Engineer: We start with a nanobody of 112 residues against a response regulator receiver protein from Allomuricauda.

Target: MEKTIILVDDDPTFNWVSSKLIQKVSPDLKVKEFSNGRMALDFLQDNFNEKDHYTILLDINMPEMNGWEFMDAIEKSDWANSKSISVYIVSSSTDPSDMETARTYGLIKDYLQKPLNFDVVTDIVSQQ

Starting design: EVQLVESGGGLVQAGGSLRLSCVASGIGADLDFMAWYRQPPGNERDWVATIIGEESIYADSVKGRFTVSRDNAKNTLYLQMNSLEPEDTATYYCWDLMRNIWGQGTLVTVSS

The predicted pose of the binder on its target:
Amino acid sequence: MEKTIILVDDDPTFNWVSSKLIQKVSPDLKVKEFSNGRMALDFLQDNFNEKDHYTILLDINMPEMNGWEFMDAIEKSDWANSKSISVYIVSSSTDPSDMETARTYGLIKDYLQKPLNFDVVTDIVSQQ
Amino acid sequence: EVQLVESGGGLVQAGGSLRLSCVASGIGADLDFMAWYRQPPGNERDWVATIIGEESIYADSVKGRFTVSRDNAKNTLYLQMNSLEPEDTATYYCWDLMRNIWGQGTLVTVSS
């Protein structure tokens, strides 16, 4: 059983900082970074292992495939389930409608505000 | 308990330079994961720069003009600001990402 953190955000600064924080919390965790939802979805479709767990830190606003389009695609897939996949929305948005939209997806565990800090990352990692 | 105190702000002419300091004090203080933010008058805080270990990254608006550095012997984080513009006017804050601690800020005013 392997545990992988997947960062999906078109902001390379966020991906860099988040990867460093994750490595500080758990140096042995696998971290994969993608700049849009299409790339992340393609990776999961090609590499999904039912014995593993994937924690996805997902931005809303991205080119190619935004966060909501990514979630719609994941929910259509035959392989995605709450045992293997946990999603955390990570966004600068304070719009209550984005938070309510997040609640409509069963795979979304929480809505987190940028920027992330060590305590938040520790909590995410410990949920696995 | 860790505390952060910024200093070095003030009034400066456009095109001028300032160096801000952020001094960390308290048991367990270190500066391994640090950032600078700024809050222009009447606006939200904007990210300026982050330094983690030996690497640093900058917002596009300050890239090439601002440099973050640290002196571990003095527990001090610096922000060197060159070629200042009126749009750089803000209260500048340092942030410890590990401890989620913010300083109280230092005001920089850039006159046109």
């Amino acid at each position: 059983m392997e545990k992988t953190i997947i960062l999906v955000d078109d902001d390379p600064t966020f991906n860099w900082v988040s990867s460093k924080l994750i490595q500080k919390v758990s140096p042995d965790l696998k971290v994969k970074e993608f700049s849009n939802g299409r790339m992340a979805l393609d990776f999961l479709q090609d590499n999904f292992n039912e014995k593993d767990h994937y924690t996805i830190l997902l931005d809303i606003n991205m080119p190619e495939m935004n966060g909501w389009e990514f979630m719609d695609a994941i929910e259509k897939s035959d392989w995605a389930n709450s045992k293997s996949i946990s999603v955390y929305i990570v966004s600068s948005s304070t719009d209550p409608s984005d938070m309510e939209t997040a609640r409509t997806y069963g795979l979304i565990k929480d809505y987190l505000q940028k920027p992330l800090n060590f305590d938040v990352v520790t909590d995410i990692v410990s949920q696995q | 308990e860790v505390q952060l105190v910024e200093s070095g702000g003030g009034l400066v002419q456009a095109g001028g330079s300032l160096r801000l300091s952020c001094v960390a004090s308290g048991i367990g203080a270190d500066l391994d994961f640090m950032a600078w933010y700024r809050q222009p008058p009447g606006n939200e805080r904007d990210w300026v720069a982050t330094i983690i270990g030996e690497e640093s990254i900058y917002a596009d608006s300050v890239k090439g003009r601002f440099t973050v550095s640290r002196d571990n012997a003095k527990n001090t984080l610096y922000l060197q600001m060159n070629s200042l513009e009126p749009e750089d006017t803000a209260t500048y804050y340092c942030w410890d990402l590990m401890r989620n601690i913010w300083g109280q800020g230092t005001l920089v005013t850039v006159s046109s």

How does it sit?

Analyst: Numbering runs sequentially along each chain, without an antibody scheme. The binder's Phe33, in CDR1, lies against the target's helical Lys20, Leu21 and Lys24. CDR2 and framework Trp47 cover target Thr13, Trp16 and Val17, with binder Glu55 forming a salt bridge to Lys20. CDR3 reaches target Lys24, Pro115, Asn117 and Phe118. All structures and binding effects here are computed, not measured, and may be mistaken.

Engineer: The first step mutates the binder's Phe33 to His, Thr50 to Asn and Ile52 to Val. Is affinity likely to rise or fall?

Analyst: It is predicted to fall. His33 keeps target Lys24 but loses Lys20 and Leu21. In CDR2, Val52 lets go of Val17, which Asn50 picks up. Reduced hydrophobic cover may be responsible, though no mutation is isolated.

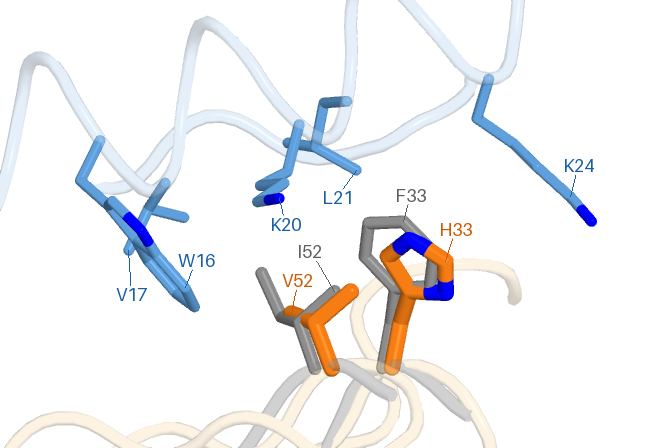
Ile52 to Val and Phe33 to His near target Trp16, Val17, Lys20, Leu21 and Lys24, with old side chains gray, new ones orange and target residues blue. These views use one predicted model apiece and draw its polar contacts as dashes; some don't hold up in repeat predictions, and the text doesn't count them.

Engineer: With Phe33 to Val, Ile52 to Leu and Ile57 to Val, does it hold on as well?

Analyst: No, predicted binding is far weaker, with no reliable placement. All stay hydrophobic, so size and shape may matter, including where Ile57 meets target Thr13 and Trp16.

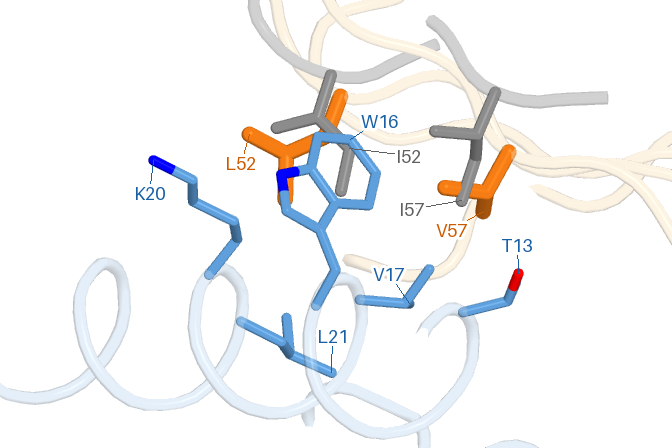
Ile52 to Leu and Ile57 to Val near target Thr13, Trp16, Val17, Lys20 and Leu21.

Engineer: Is Asp32 to Asn, Phe33 to Trp and Met98 to Arg worse than the start?

Analyst: Yes, far worse in the prediction, and the pose is uncertain. Trp33 could be too bulky, and Arg98 brings positive charge where methionine meets target Lys24 and Phe118. Neither explanation is isolated.

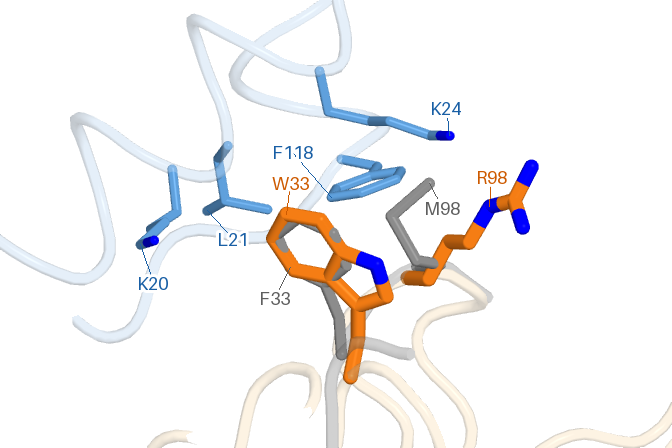
Phe33 to Trp and Met98 to Arg near target Lys20, Leu21, Lys24 and Phe118.

Engineer: Should I expect Asp32 to Leu, Thr50 to Ile and Leu97 to Ile to leave binding intact?

Analyst: Expect a change for the worse. Ile50 gains firmer contact with target Trp16 and Val17, while Leu32 only grazes Lys24. Ile97 meets Leu21 but loses the backbone hydrogen bond to Phe118. Binder Trp95 also loses Asn117, and Met98 loses Lys24, so a disturbed CDR3 may outweigh the gains.

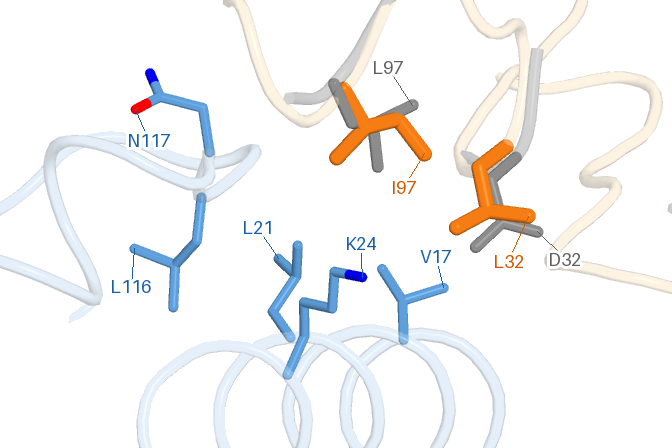
Leu97 to Ile and Asp32 to Leu near target Val17, Leu21, Lys24, Leu116 and Asn117.

Engineer: How would you classify Asp32 to Glu alone?

Analyst: As neutral in predicted affinity. Aspartate only brushes target Lys24, and the longer glutamate finds no lasting partner. The start remains the best design so far.

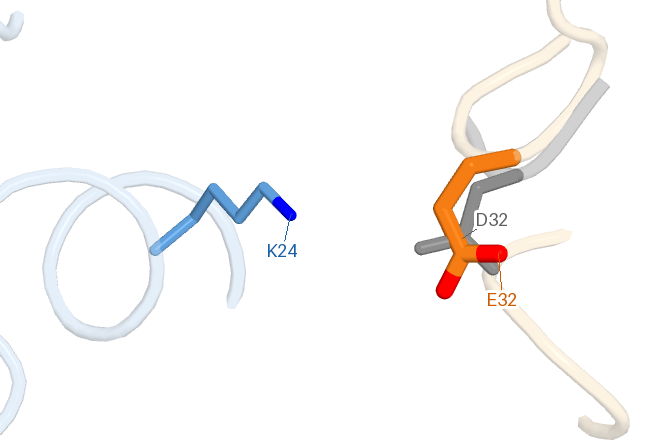
Asp32 to Glu near target Lys24.

Engineer: Would Phe33 to Tyr make a stronger or weaker binder?

Analyst: A stronger one, by prediction, and it is carried forward. The ring keeps target Leu21 and Lys24 but loses Lys20. Tyrosine preserves the aromatic shape and adds a hydroxyl, though these contacts don't explain the gain.

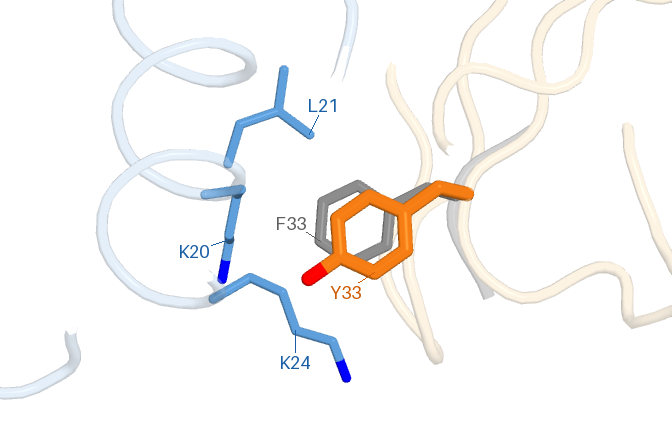
Phe33 to Tyr near target Lys20, Leu21 and Lys24.

Engineer: On that design, does Asp32 to Trp gain or lose affinity?

Analyst: It is expected to lose affinity. Neither side chain engages the target consistently, so the contacts offer no reason.

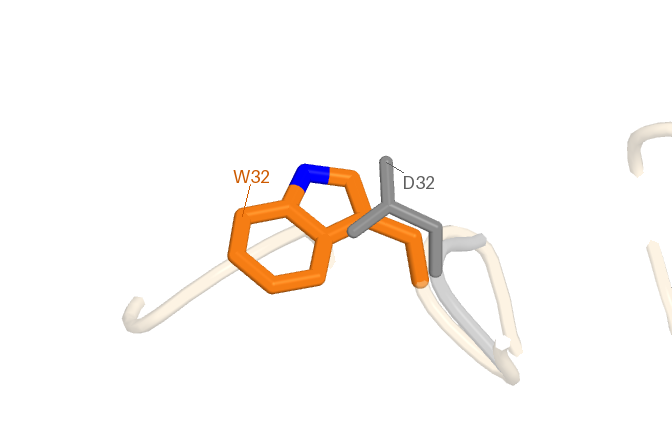
Asp32 to Trp, with no target residue near enough to draw.

Engineer: Does the hold survive Tyr33 to Ser, Ile52 to Phe and Leu97 to Pro?

Analyst: It is predicted to be far weaker, without a dependable pose. Serine removes the ring beside target Leu21, phenylalanine adds bulk beside Trp16, and proline constrains the backbone that bonds to Phe118. Any could contribute.

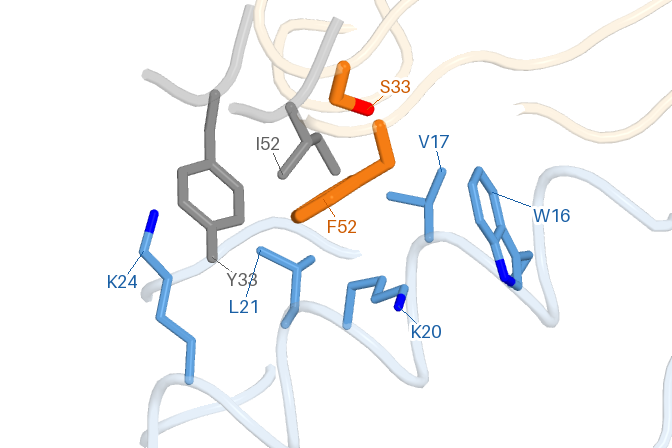
Ile52 to Phe and Tyr33 to Ser near target Trp16, Val17, Lys20, Leu21 and Lys24.

Engineer: Is Tyr33 to Ser alone worse than the best design so far?

Analyst: Yes, predicted binding is far worse. Serine loses target Leu21 and scarcely reaches Lys24. Binder Asp32 gains a salt bridge to Lys24 and Leu97 meets Leu21, but these apparently cannot replace the ring.

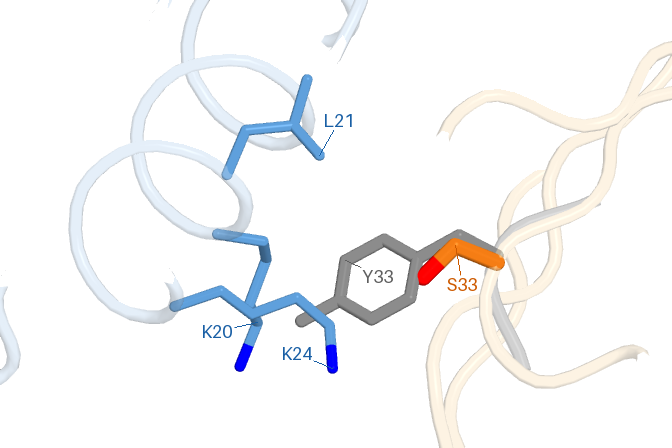
Tyr33 to Ser near target Lys20, Leu21 and Lys24.

Engineer: Would Ile52 to Tyr preserve binding or change it?

Analyst: Change it, much for the worse as modelled, leaving no trustworthy pose. Isoleucine rests against target Trp16 and Lys20, where a long, rigid ring plausibly doesn't fit.

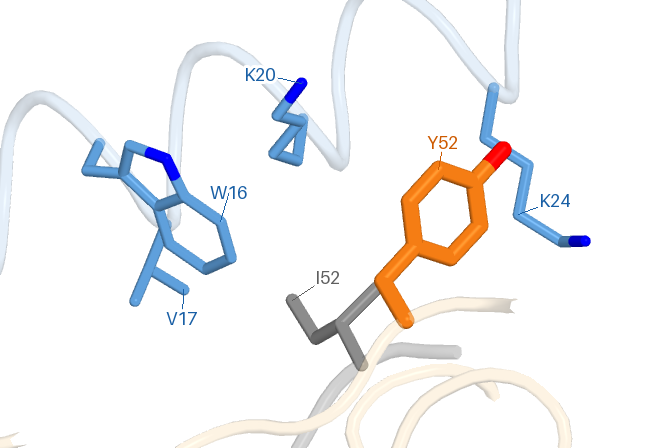
Ile52 to Tyr near target Trp16, Val17, Lys20 and Lys24.

Engineer: Is Ala29 to Ser, Asp32 to Trp and Ile57 to Lys enhancing, reducing or neutral?

Analyst: Affinity-enhancing in the prediction, so all three are kept. Lys57 retains target Thr13 and Trp16, perhaps through its hydrocarbon stem, and binder Thr50 now lies against Trp16. Ser29 and Trp32, in CDR1, make no lasting target contact. Trp32 alone was unfavorable, so context seems to matter, but no single mutation can take the credit.

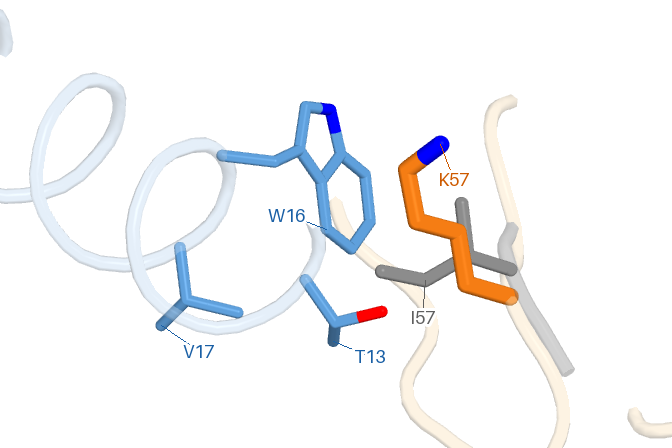
Ile57 to Lys near target Thr13, Trp16 and Val17.

Engineer: From there, is Glu54 to Asp stronger or weaker?

Analyst: Neither; predicted binding is comparable, and it isn't adopted. This CDR2 position keeps its charge and stays clear of the target.

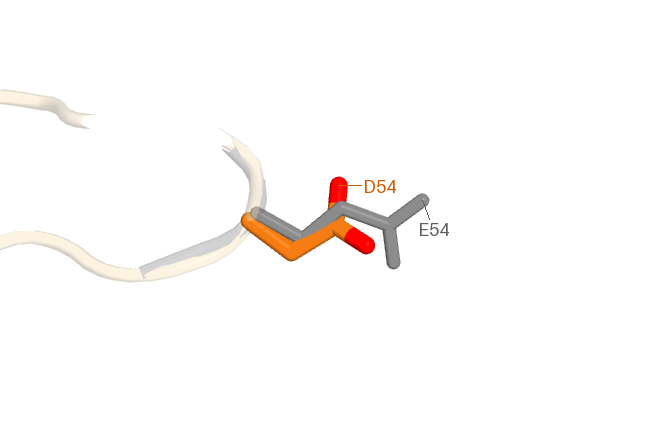
Glu54 to Asp, with no target residue within drawing range.

Engineer: Is Gly28 to Ser likely to gain or lose affinity?

Analyst: Predicted affinity holds about level. Neither residue at this CDR1 position engages the target, and Gly28 stays.

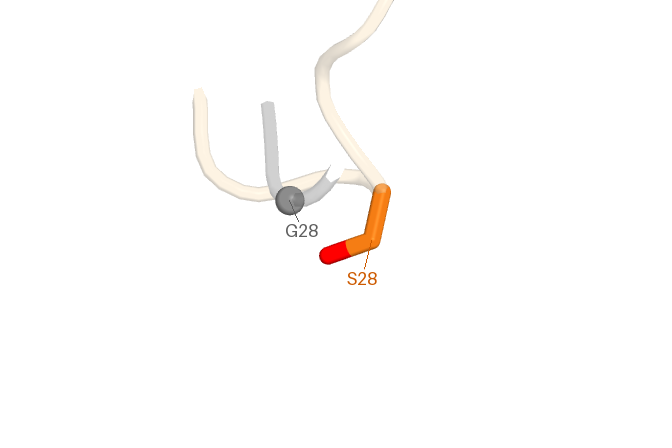
Gly28 to Ser, with the old binder overlaid on the new pose and no target residue close enough to draw.

Engineer: Does Tyr33 to Arg hold on as well as before?

Analyst: No, far less well by prediction, and its placement is unresolved. In the best design so far, tyrosine touches target Lys20, Leu21 and Lys24. Arginine removes the ring and would put positive charge near those lysines, both plausible costs.

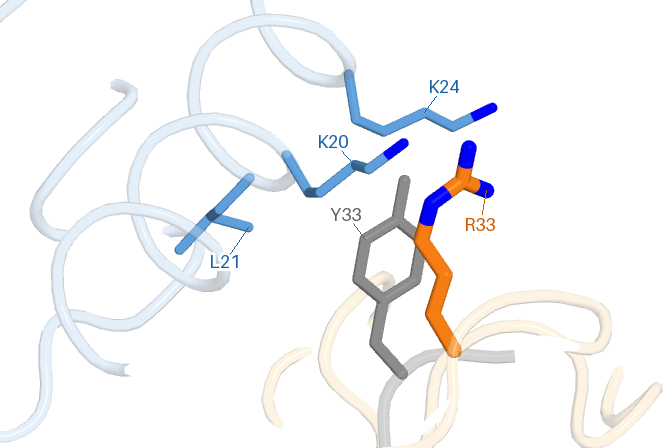
Tyr33 to Arg near target Lys20, Leu21 and Lys24.

Engineer: Is Thr50 to Phe, Glu54 to Asp and Leu97 to Gly worse than the best design so far?

Analyst: No, it is predicted to bind better, and all three carry forward. Thr50 touched target Trp16, whereas Phe50 spans Thr13, Phe14, Val17 and Pro115, a largely nonpolar patch suited to a ring. Gly97 keeps the backbone bond to Phe118, and Asp54 remains out of contact.

The neighbors shift too. Binder Trp32 gains Leu21 and Lys24, Tyr33 trades Lys20 and Lys24 for Val17, and Met98 leaves Lys24. Phe50 is a tempting explanation, but removing the leucine side chain could also make room.

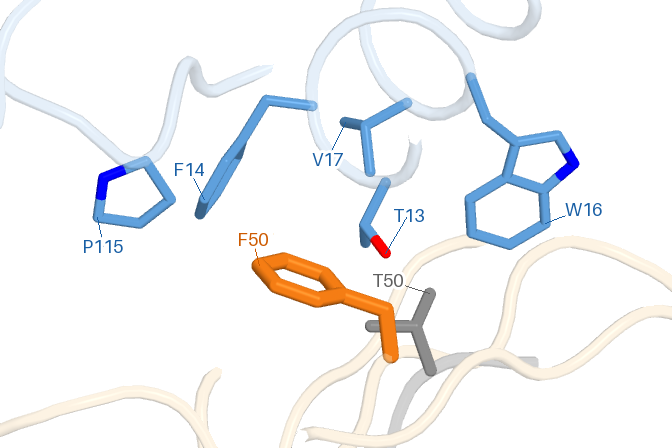
Thr50 to Phe near target Thr13, Phe14, Trp16, Val17 and Pro115.

Engineer: Should Ser56 to Trp leave that design's binding intact?

Analyst: Yes, it is expected to stay about the same, so Ser56 remains. Both side chains merely skim target Trp16 from CDR2. Binder Trp95 gains Leu116 without evident benefit.

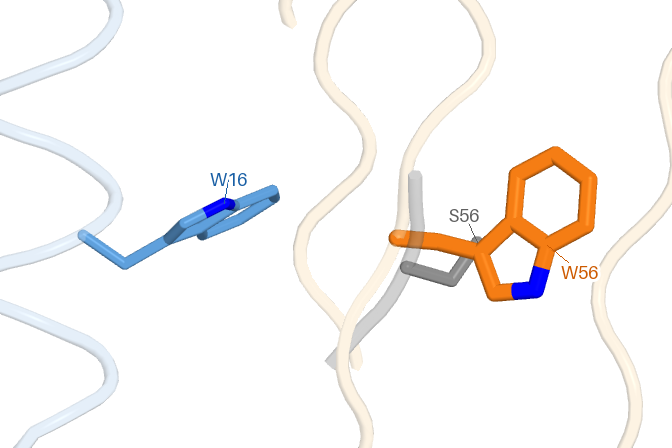
Ser56 to Trp near target Trp16.

Engineer: Where would you class Lys57 to Glu?

Analyst: Neutral, as computed, and Lys57 stays. Glutamate keeps target Trp16 but loses Thr13. Tolerating the reversal suggests that the sign of the charge matters little here.

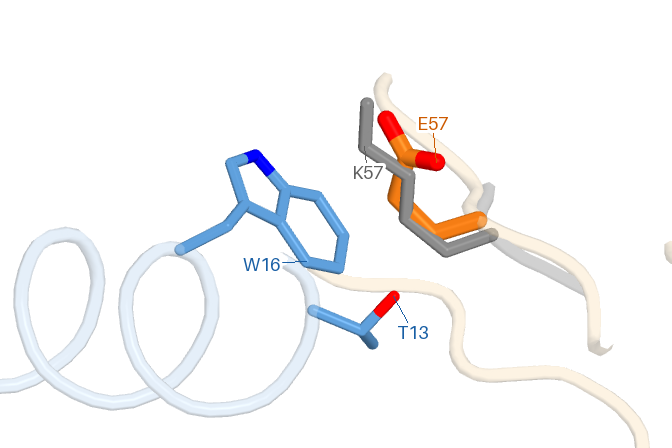
Lys57 to Glu near target Thr13 and Trp16.

Engineer: Which design is best overall?

Analyst: The one carrying Ala29 to Ser, Asp32 to Trp, Phe33 to Tyr, Thr50 to Phe, Glu54 to Asp, Ile57 to Lys and Leu97 to Gly. It is predicted to bind far better than the start, with a confidently modelled interface.

Final design: EVQLVESGGGLVQAGGSLRLSCVASGIGSDLWYMAWYRQPPGNERDWVAFIIGDESKYADSVKGRFTVSRDNAKNTLYLQMNSLEPEDTATYYCWDGMRNIWGQGTLVTVSS

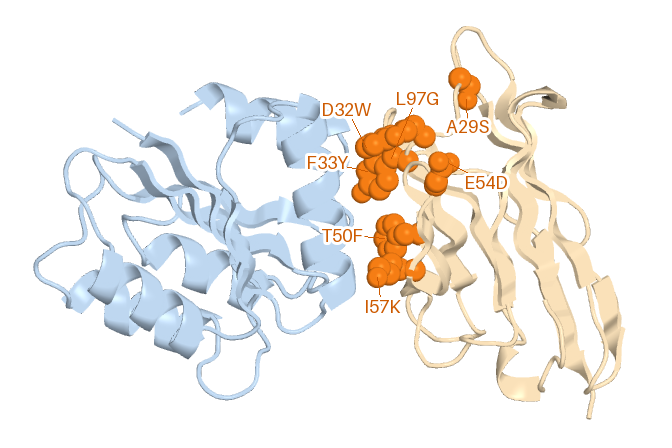
The whole final complex, with the target pale blue, the binder pale orange and side chains that differ from the start as orange spheres.

Engineer: What does this target want from a binder?

Analyst: The predictions favor aromatic cover over its helix and neighboring loop. Tyrosine at binder position 33 has the clearest support. In the final design it touches target Val17, Leu21, Leu116 and Asn117, and hydrogen-bonds to the Leu116 backbone. Phe50 covers the patch around Phe14 and Pro115, flanked by framework Tyr37 and Trp47, while Trp32 covers Leu21 and Lys24. Phe50 and Trp32 are favored only in combination with other mutations.

The favored design also keeps compact, hydrophobic Ile52 against target Trp16, Val17 and Lys20, with acidic Glu55 bonding to Trp16 and Lys20. In CDR3, Trp95, Met98 and Asn100 line the target's Pro115, Asn117 and Phe118, and position 97 bonds through its backbone, for which glycine suffices.

The predictions argue against serine or arginine at binder position 33, tyrosine at 52 and, less certainly, changes that break the backbone bond to Phe118. Positions 28, 54, 56 and 57 tolerate the single swaps tried.